# Redesigning a nanobody against ribosome hibernation promoting factor

The target is the bacterial ribosome hibernation promoting factor.

Target sequence: MNIAITFRQMDATEAVKGYATDKITKLQKFLRQPMQTQVTVSCQNREHTVEVDLHSGTQRFHAHEASDDMYASIDKVVDKLERQIRAHKDNKKGAERASERLLTPTEDD

Starting nanobody, numbered sequentially along the chain: QVQLQESGGGLVQAGGSLRLSCAASGSISRPNAMGWYRQAPGKQREFVAISPRTGATYAGSVKGRFTISRDNAKNTVYLQMNSLEPEDTAVYYCNVDQRLTDYWGQGTQVTVSA

Predicted complex (target, then binder):
């Protein structure tokens, strides 16, 4: 697992690093392969933006969020990534079920 | 200038509890987050817990044993530490993020004996 955080148009803070690192690290439980993550954090004109590029095995996820609160932006981007990861798992399970349907009459997801 | 005053550290036996406090004063105005880091001898400083204006997050090593809370009216953050282990021995530092600027306390020693 590797998380790299880049601060642009703002000074780095340990508070933001700690919060973002911990929240993003918890996404690993939804991924089978170790994740590699690039996080970009910026603040311009009171808009707090977080952009995340997350790579796990052959899977790749990307999200960005912005708000008037950096910690809220982090929460939103993590929720967005979790939704993408869960949606990808459901599509993969659906494809696996379709591949297995010749033996088990189950409706495809 | 924000000034941070930590208190509540000390010596405790394994299994015991301590409550750390950190009061922010000076030019403090609705900090974005307040939290705790710790540093054991010969180790790098590590994240313990942080509370933004809403919610909290914890390092895995302390989740379930430590609870962060804050009193926004007093600009004070607390760390309730239960089921302490010798591995929790460290200097605990208060951290405040105000306007995307880190402020740090001088630290309070927590020593957990077997």

The structures and the binding outcomes below are all computed predictions; none of them has been measured.

## Round 1: D97Y

The starting design is the first baseline. The change is D97Y, in the binder's CDR3. D97 packs against the target's A15 and Y71, both on helices, and hydrogen-bonds to Y71.

What happens to predicted binding with D97Y is that it goes down, by a large margin. The baseline stays as it was. The model finds no dependable placement for Y97, so there are no new contacts to read. Tyrosine removes a negative charge and adds a bulky ring, and either could plausibly upset this spot.

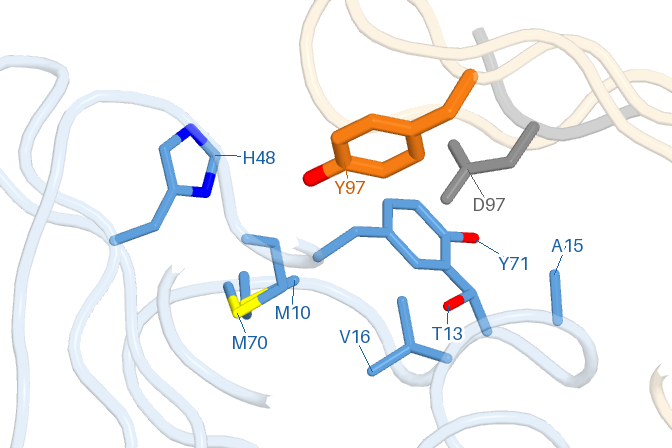
D97Y in close-up, with the old side chain in gray, the new one in orange and target residues, including A15 and Y71, in blue. Here and below, any dashes link polar atoms that lie close in one sampled model; a bond that most other predictions lack is treated as absent in the text.

## Round 2: N32S and T57F

Two changes come together. N32S is in CDR1, where N32 packs on the target's Y71. T57F is in CDR2, where T57 packs on the target's Y19 and D22 and hydrogen-bonds to D22 and K26.

Against the baseline, N32S with T57F likely loses on binding, and the predicted loss is large. The design is not carried forward. Neither new residue gets a reliable placement. Phenylalanine cannot make threonine's side-chain hydrogen bonds, which may hurt beside charged D22 and K26, but the pair does not show which change is responsible.

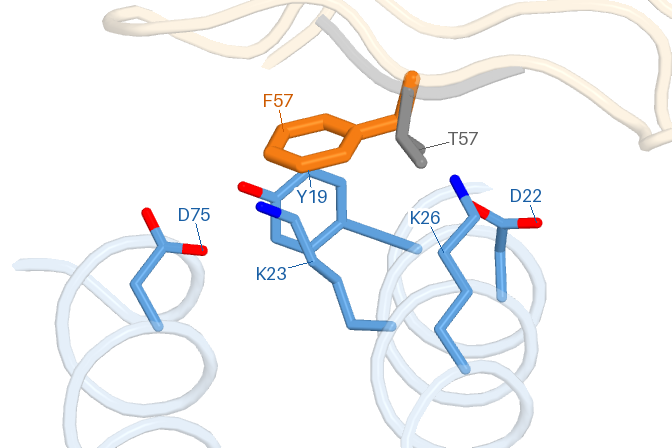
T57F laid onto the earlier design's pose, near the target's Y19, D22 and K26.

## Round 3: D102N

The change is D102N, late in CDR3. D102 packs on the target's T13 and E14, and its side chain hydrogen-bonds to the backbone of E14 and A15.

It would seem that D102N leaves predicted affinity for the target much lower. The baseline is unchanged. No trustworthy pose emerges for N102. Asparagine is close to aspartate in size and still polar, so the missing negative charge is the likeliest difference to matter.

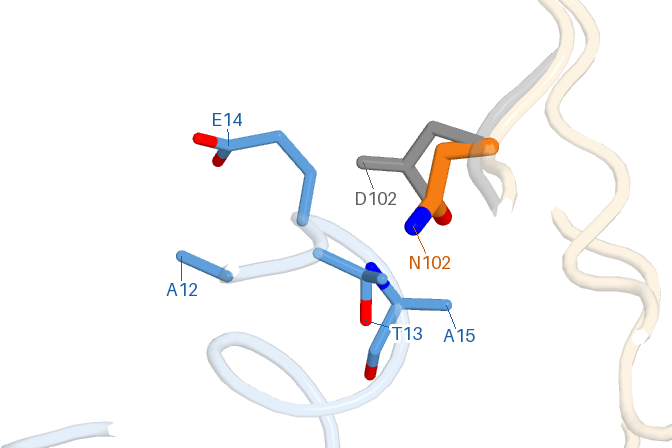
D102N laid onto the earlier design's pose, near the target's T13, E14 and A15.

## Round 4: P52A

The change is P52A, in CDR2. P52 packs on two aromatic residues of the target's helices, Y19 and Y71.

As a result of P52A, predicted affinity toward the target is neither gained nor lost. The baseline keeps P52. A52 still packs on Y19 and Y71, and elsewhere in CDR2 the binder's T54 picks up packing on the target's A72 and a hydrogen bond to D75. Alanine is small and nonpolar, which probably suffices beside these rings. The extra T54 contacts bring no visible advantage.

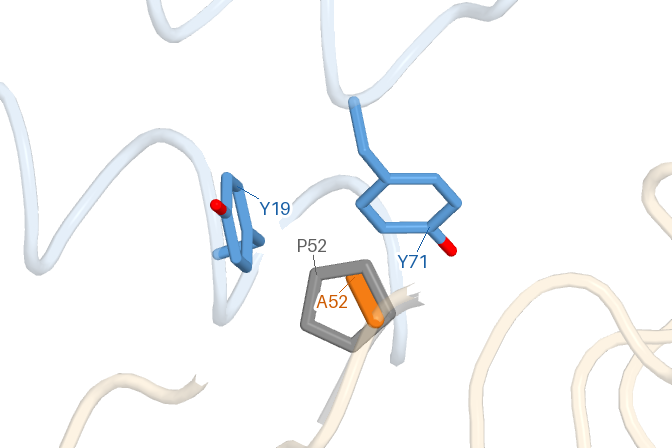
P52A in close-up, beside the target's Y19 and Y71.

## Round 5: D102V

The change is D102V, back at the CDR3 position whose aspartate packs on the target's T13 and E14 and hydrogen-bonds to the backbone of E14 and A15.

With D102V, the binder is predicted to hold the target far less firmly. The baseline keeps D102. V102 has no pose worth reading. Valine's side chain is nonpolar and cannot replace those hydrogen bonds, a likely part of the loss.

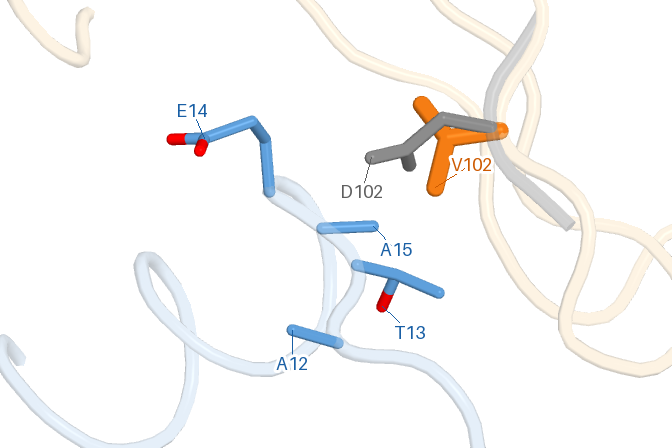
D102V laid onto the earlier design's pose, near the target's T13, E14 and A15.

## Round 6: D102F

The change is D102F, at the same CDR3 position. The baseline residue is still D102, with its packing on the target's T13 and E14 and its hydrogen bonds to the backbone of E14 and A15.

Against the target, D102F makes for a much worse binder, by prediction. The baseline does not move. Once more the model commits to no clear placement. Phenylalanine gives up the same hydrogen bonds as valine and brings a large ring as well, so lost polarity and added bulk may both contribute.

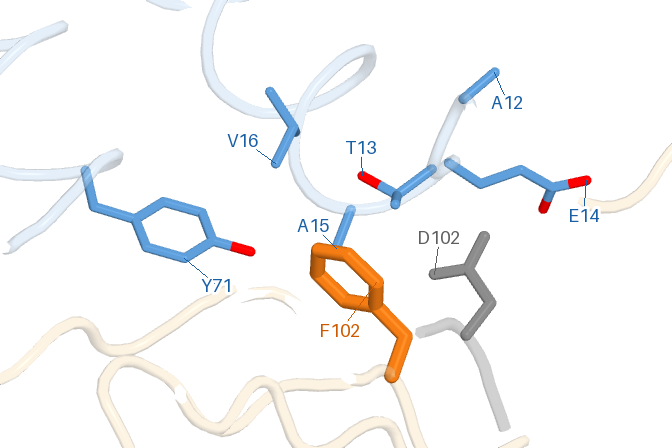
D102F in close-up, near the target's T13, E14 and A15.

## Round 7: N32L

The change is N32L, this time alone, in CDR1. N32 packs on the target's Y71.

What happens to predicted binding with N32L is that it goes up, a plain improvement. N32L becomes part of the new baseline. L32 keeps the packing on Y71 and adds packing on D69, in a loop of the target. Leucine is greasier than asparagine, which probably suits the face of an aromatic residue such as Y71.

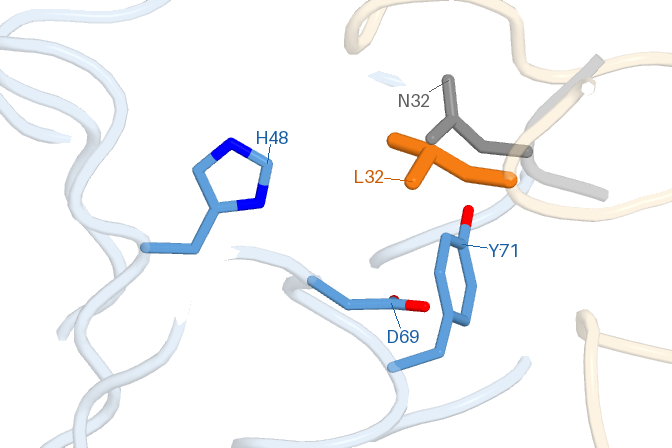
N32L in close-up, near the target's D69 and Y71.

## Round 8: P52I

The change is P52I, in CDR2, made on the baseline that now carries L32. P52 packs on the target's Y19 and Y71.

Against the baseline, P52I likely loses on binding, and heavily. P52 stays. I52 receives no dependable pose. Alanine was tolerated here, and isoleucine is also nonpolar but larger, so its bulk is the more likely problem.

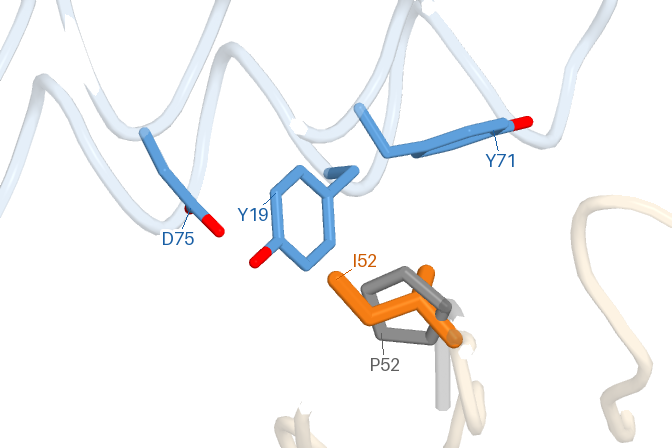
P52I in close-up, near the target's Y19, Y71 and D75.

## Round 9: D102L

The change is D102L, in CDR3. D102 packs on the target's T13 and E14 and hydrogen-bonds to the backbone of E14 and A15.

It would seem that D102L leaves predicted affinity for the target where it was. The baseline keeps D102. L102 packs on E14 and A15, and the binder's R45 gains a salt bridge with E14. In exchange, Y37 loses its hydrogen bond to the backbone of E14, F47 its packing on D22, and I50 its packing on A15. The new packing and salt bridge may offset what is lost, so the aspartate is not strictly irreplaceable. Why leucine is tolerated when valine is not, the contacts do not explain.

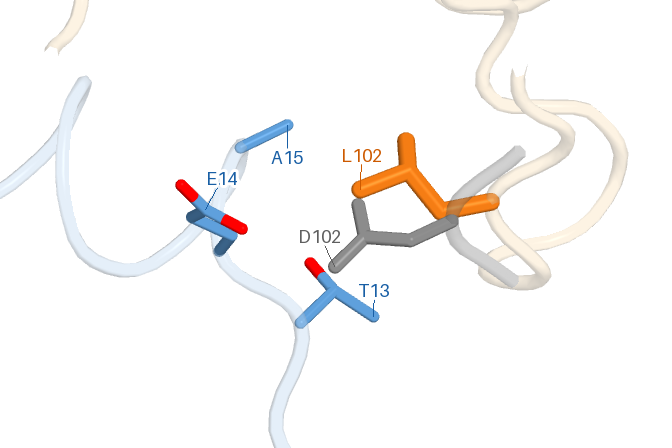
D102L in close-up, near the target's T13, E14 and A15.

## Round 10: Y58M

The change is Y58M, in CDR2. Y58 only grazes the target's D22 and K26.

As a result of Y58M, predicted affinity toward the target is gained, plainly. The new baseline carries L32 and M58. The backbone of M58 now hydrogen-bonds to K26, F47 packs on G18, and T57 packs on K23. L32 gives up its contact with D69, and the binder's K63 no longer sits near the like-charged K26. Easing that repulsion may help. The new bond at position 58 comes from the backbone, so methionine's side chain is not directly credited.

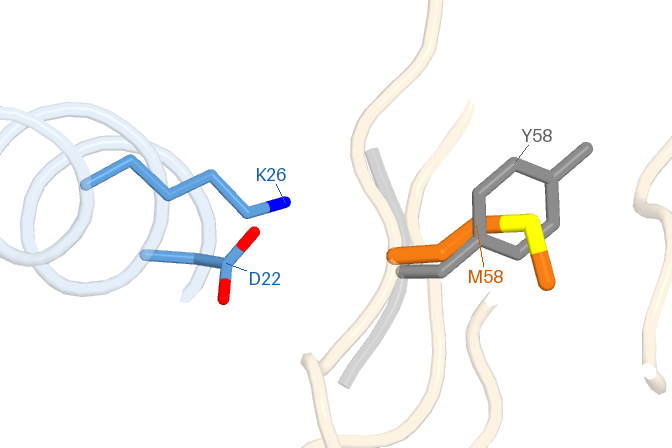
Y58M in close-up, beside the target's D22 and K26.

## Round 11: A33V and N95R

Two changes are made together. A33V is in CDR1, where A33 packs on the target's Y71. N95R is in CDR3, where N95 has only slight contact with E14 and A15.

With A33V and N95R, the binder is predicted to hold the target far less firmly. Neither change is kept. The model offers no usable placement for V33 or R95. Valine adds bulk and arginine adds both length and positive charge, but the pair cannot say which does the harm.

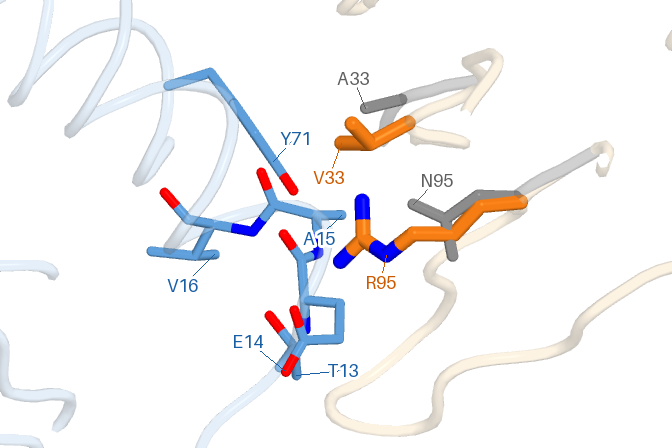
A33V and N95R laid onto the earlier design's pose, near the target's E14, A15 and Y71.

## Round 12: A33L and R53F

Again there are two changes. A33L replaces the CDR1 alanine that packs on the target's Y71. R53F replaces a CDR2 arginine at the margin of the interface, just brushing D69.

Against the target, A33L with R53F makes for a much worse binder, by prediction. The baseline stands. Neither new side chain is placed with confidence. Leucine is larger than alanine, and phenylalanine removes a positive charge near the negative D69. Either is a possible cause, and the two are not separated.

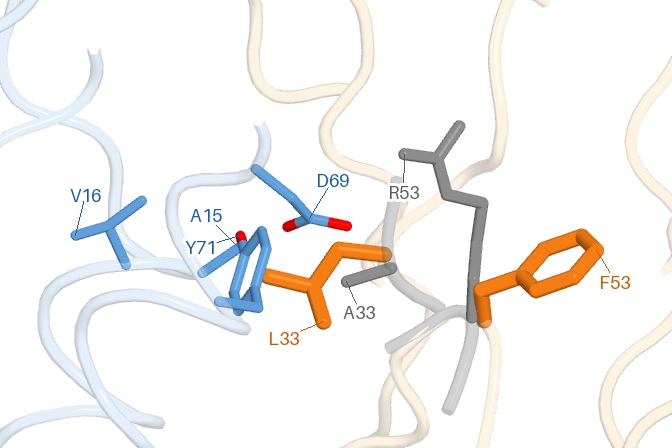
A33L and R53F laid onto the earlier design's pose, near the target's D69 and Y71.

## Round 13: A33T and A59V

The two changes are A33T, in CDR1, and A59V, in CDR2. A33 packs on the target's Y71, while A59 comes only marginally near D22.

What happens to predicted binding with A33T and A59V is that it goes down sharply. Both alanines remain in the baseline. No reliable pose is available for either replacement. Both new residues are larger than alanine, so crowding is possible, though its source cannot be assigned to one position.

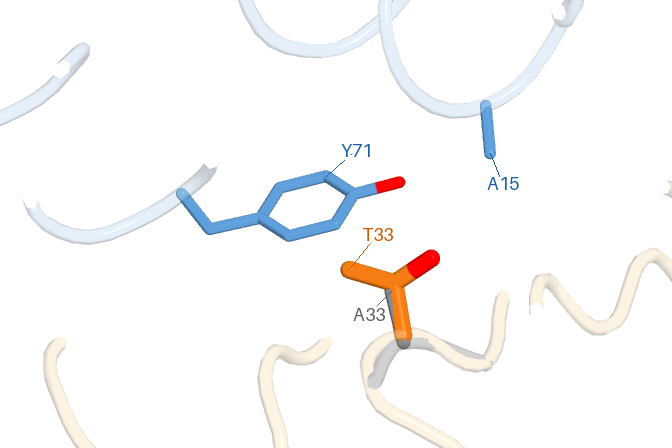
A33T laid onto the earlier design's pose, near the target's A15 and Y71.

## Round 14: I50L

The change is I50L, in CDR2. I50 packs on the target's A15 and Y19, two helix residues.

Against the baseline, I50L likely wins on binding, by a clear step. The new baseline carries L32, L50 and M58. L50 keeps A15 and Y19 and also reaches Y71. The two side chains are equally greasy and similar in size, so the benefit probably lies in leucine's different shape.

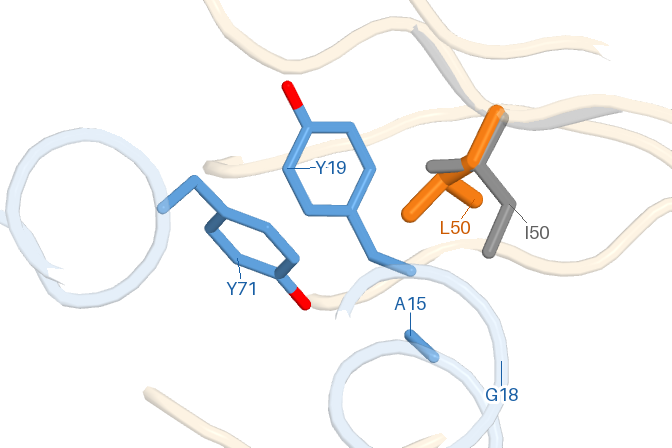
I50L in close-up, near the target's A15, Y19 and Y71.

## Round 15: L32N

The change is L32N, which restores the starting residue in CDR1. In the current baseline, L32 packs on the target's Y71.

It would seem that L32N leaves predicted affinity for the target where it was. The baseline keeps L32. N32 packs on Y71 just as the leucine does. Leucine's earlier advantage came with an added contact to D69, which the present baseline lacks, and that may be why the two now look equal.

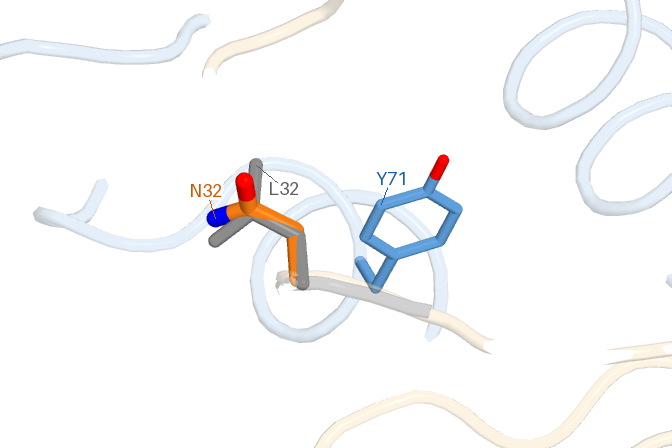
L32N in close-up, beside the target's Y71.

## Round 16: T57Y

The change is T57Y, in CDR2. T57 packs on the target's Y19, D22 and K23 and hydrogen-bonds to D22 and K26.

As a result of T57Y, predicted affinity toward the target is lost, and the drop is large. T57 stays in the baseline. The model cannot settle Y57 into a credible pose. Tyrosine retains a hydroxyl group but is far larger than threonine, so size is the likelier obstacle.

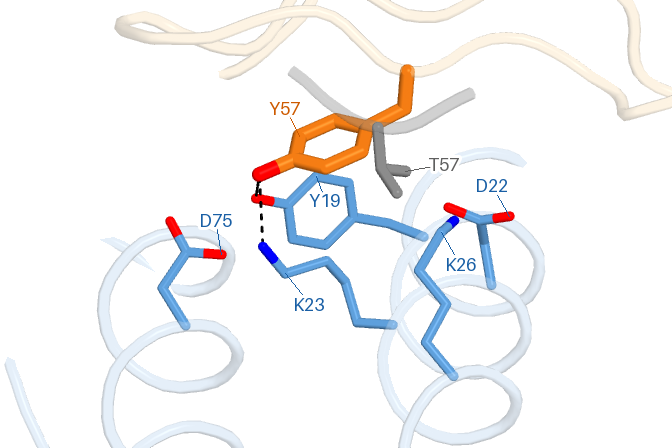
T57Y in close-up, near the target's Y19, D22, K23 and K26.

## Round 17: P52G and N95L

Two changes come together. P52G is in CDR2, where P52 packs on the target's Y19 and Y71. N95L is in CDR3, where N95 makes only faint contact with E14 and A15.

With P52G and N95L, the binder is predicted to hold the target more firmly, a plain gain. Both changes enter the baseline. G52 now touches Y19 and Y71 only lightly, while L95 packs on A15. L32 regains D69, and the backbone of A56 hydrogen-bonds to Y19 and K23. Y37 loses its packing on E14, and L50 its packing on Y71. Greasy L95 against A15 is a reasonable source of benefit, but the pair does not isolate it from the glycine.

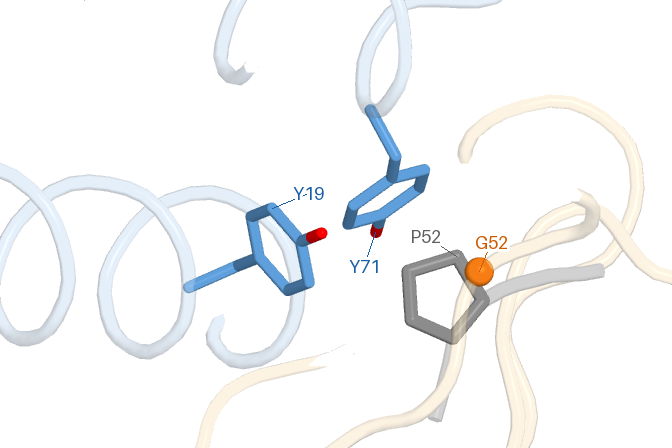
P52G in close-up, beside the target's Y19 and Y71.

## Round 18: A56L

The change is A56L, in CDR2. A56 hydrogen-bonds to the target's Y19 and K23 through its backbone.

Against the target, A56L makes for an unchanged binder, by prediction. The baseline keeps A56. L56 preserves both backbone bonds, and L95 adds packing on E14, while M58 loses its backbone bond to D22. Because position 56 works through its backbone, a change of side chain may matter little.

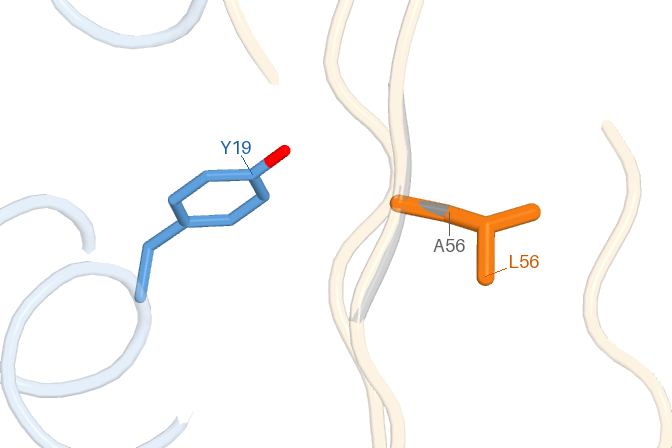
A56L in close-up, beside the target's Y19.

## The design that stands

The best design is the baseline from round 17. It carries N32L, I50L, P52G, Y58M and N95L, and is predicted to bind far better than the starting nanobody.

Final sequence: QVQLQESGGGLVQAGGSLRLSCAASGSISRPLAMGWYRQAPGKQREFVALSGRTGATMAGSVKGRFTISRDNAKNTVYLQMNSLEPEDTAVYYCLVDQRLTDYWGQGTQVTVSA

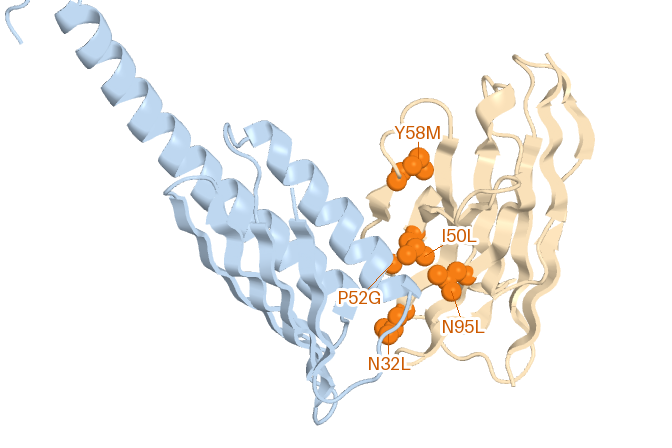
The whole final complex, with the target in pale blue, the binder in pale orange and the side chains that differ from the start as orange spheres.

## What this target wants from a binder

The predictions favor a greasy, well-fitted surface against the target's A15, Y19 and Y71, flanked by polar contacts. At position 50, leucine is preferred to isoleucine. At 32, leucine helped at first but later only matched asparagine, so it is a mild preference. At 95, leucine is promising, though it was tested only alongside P52G.

Keep position 52 small: alanine matches proline, glycine appears in a winning pair, and isoleucine fails. Keep threonine at 57, where it meets Y19, D22 and K23; tyrosine alone fails, and phenylalanine fails in a pair. Alanine at 33 is the cautious choice, since every larger replacement failed, though always with a second change.

In CDR3, keep the aspartates. D97 bonds to Y71, and its one replacement, tyrosine, failed. D102 bonds to the backbone of E14 and A15; asparagine, valine and phenylalanine all fail there, and only leucine draws level. At 58, methionine is favored over tyrosine, and at 56 the backbone seems to matter more than the side chain.

L100, Y37, F47 and W104 also line the final interface. They were never varied, so their contacts argue for keeping them without proving their worth. Above all, avoid large side chains at 52 and 57, and do not give up the charge at 102 without something to replace its contacts.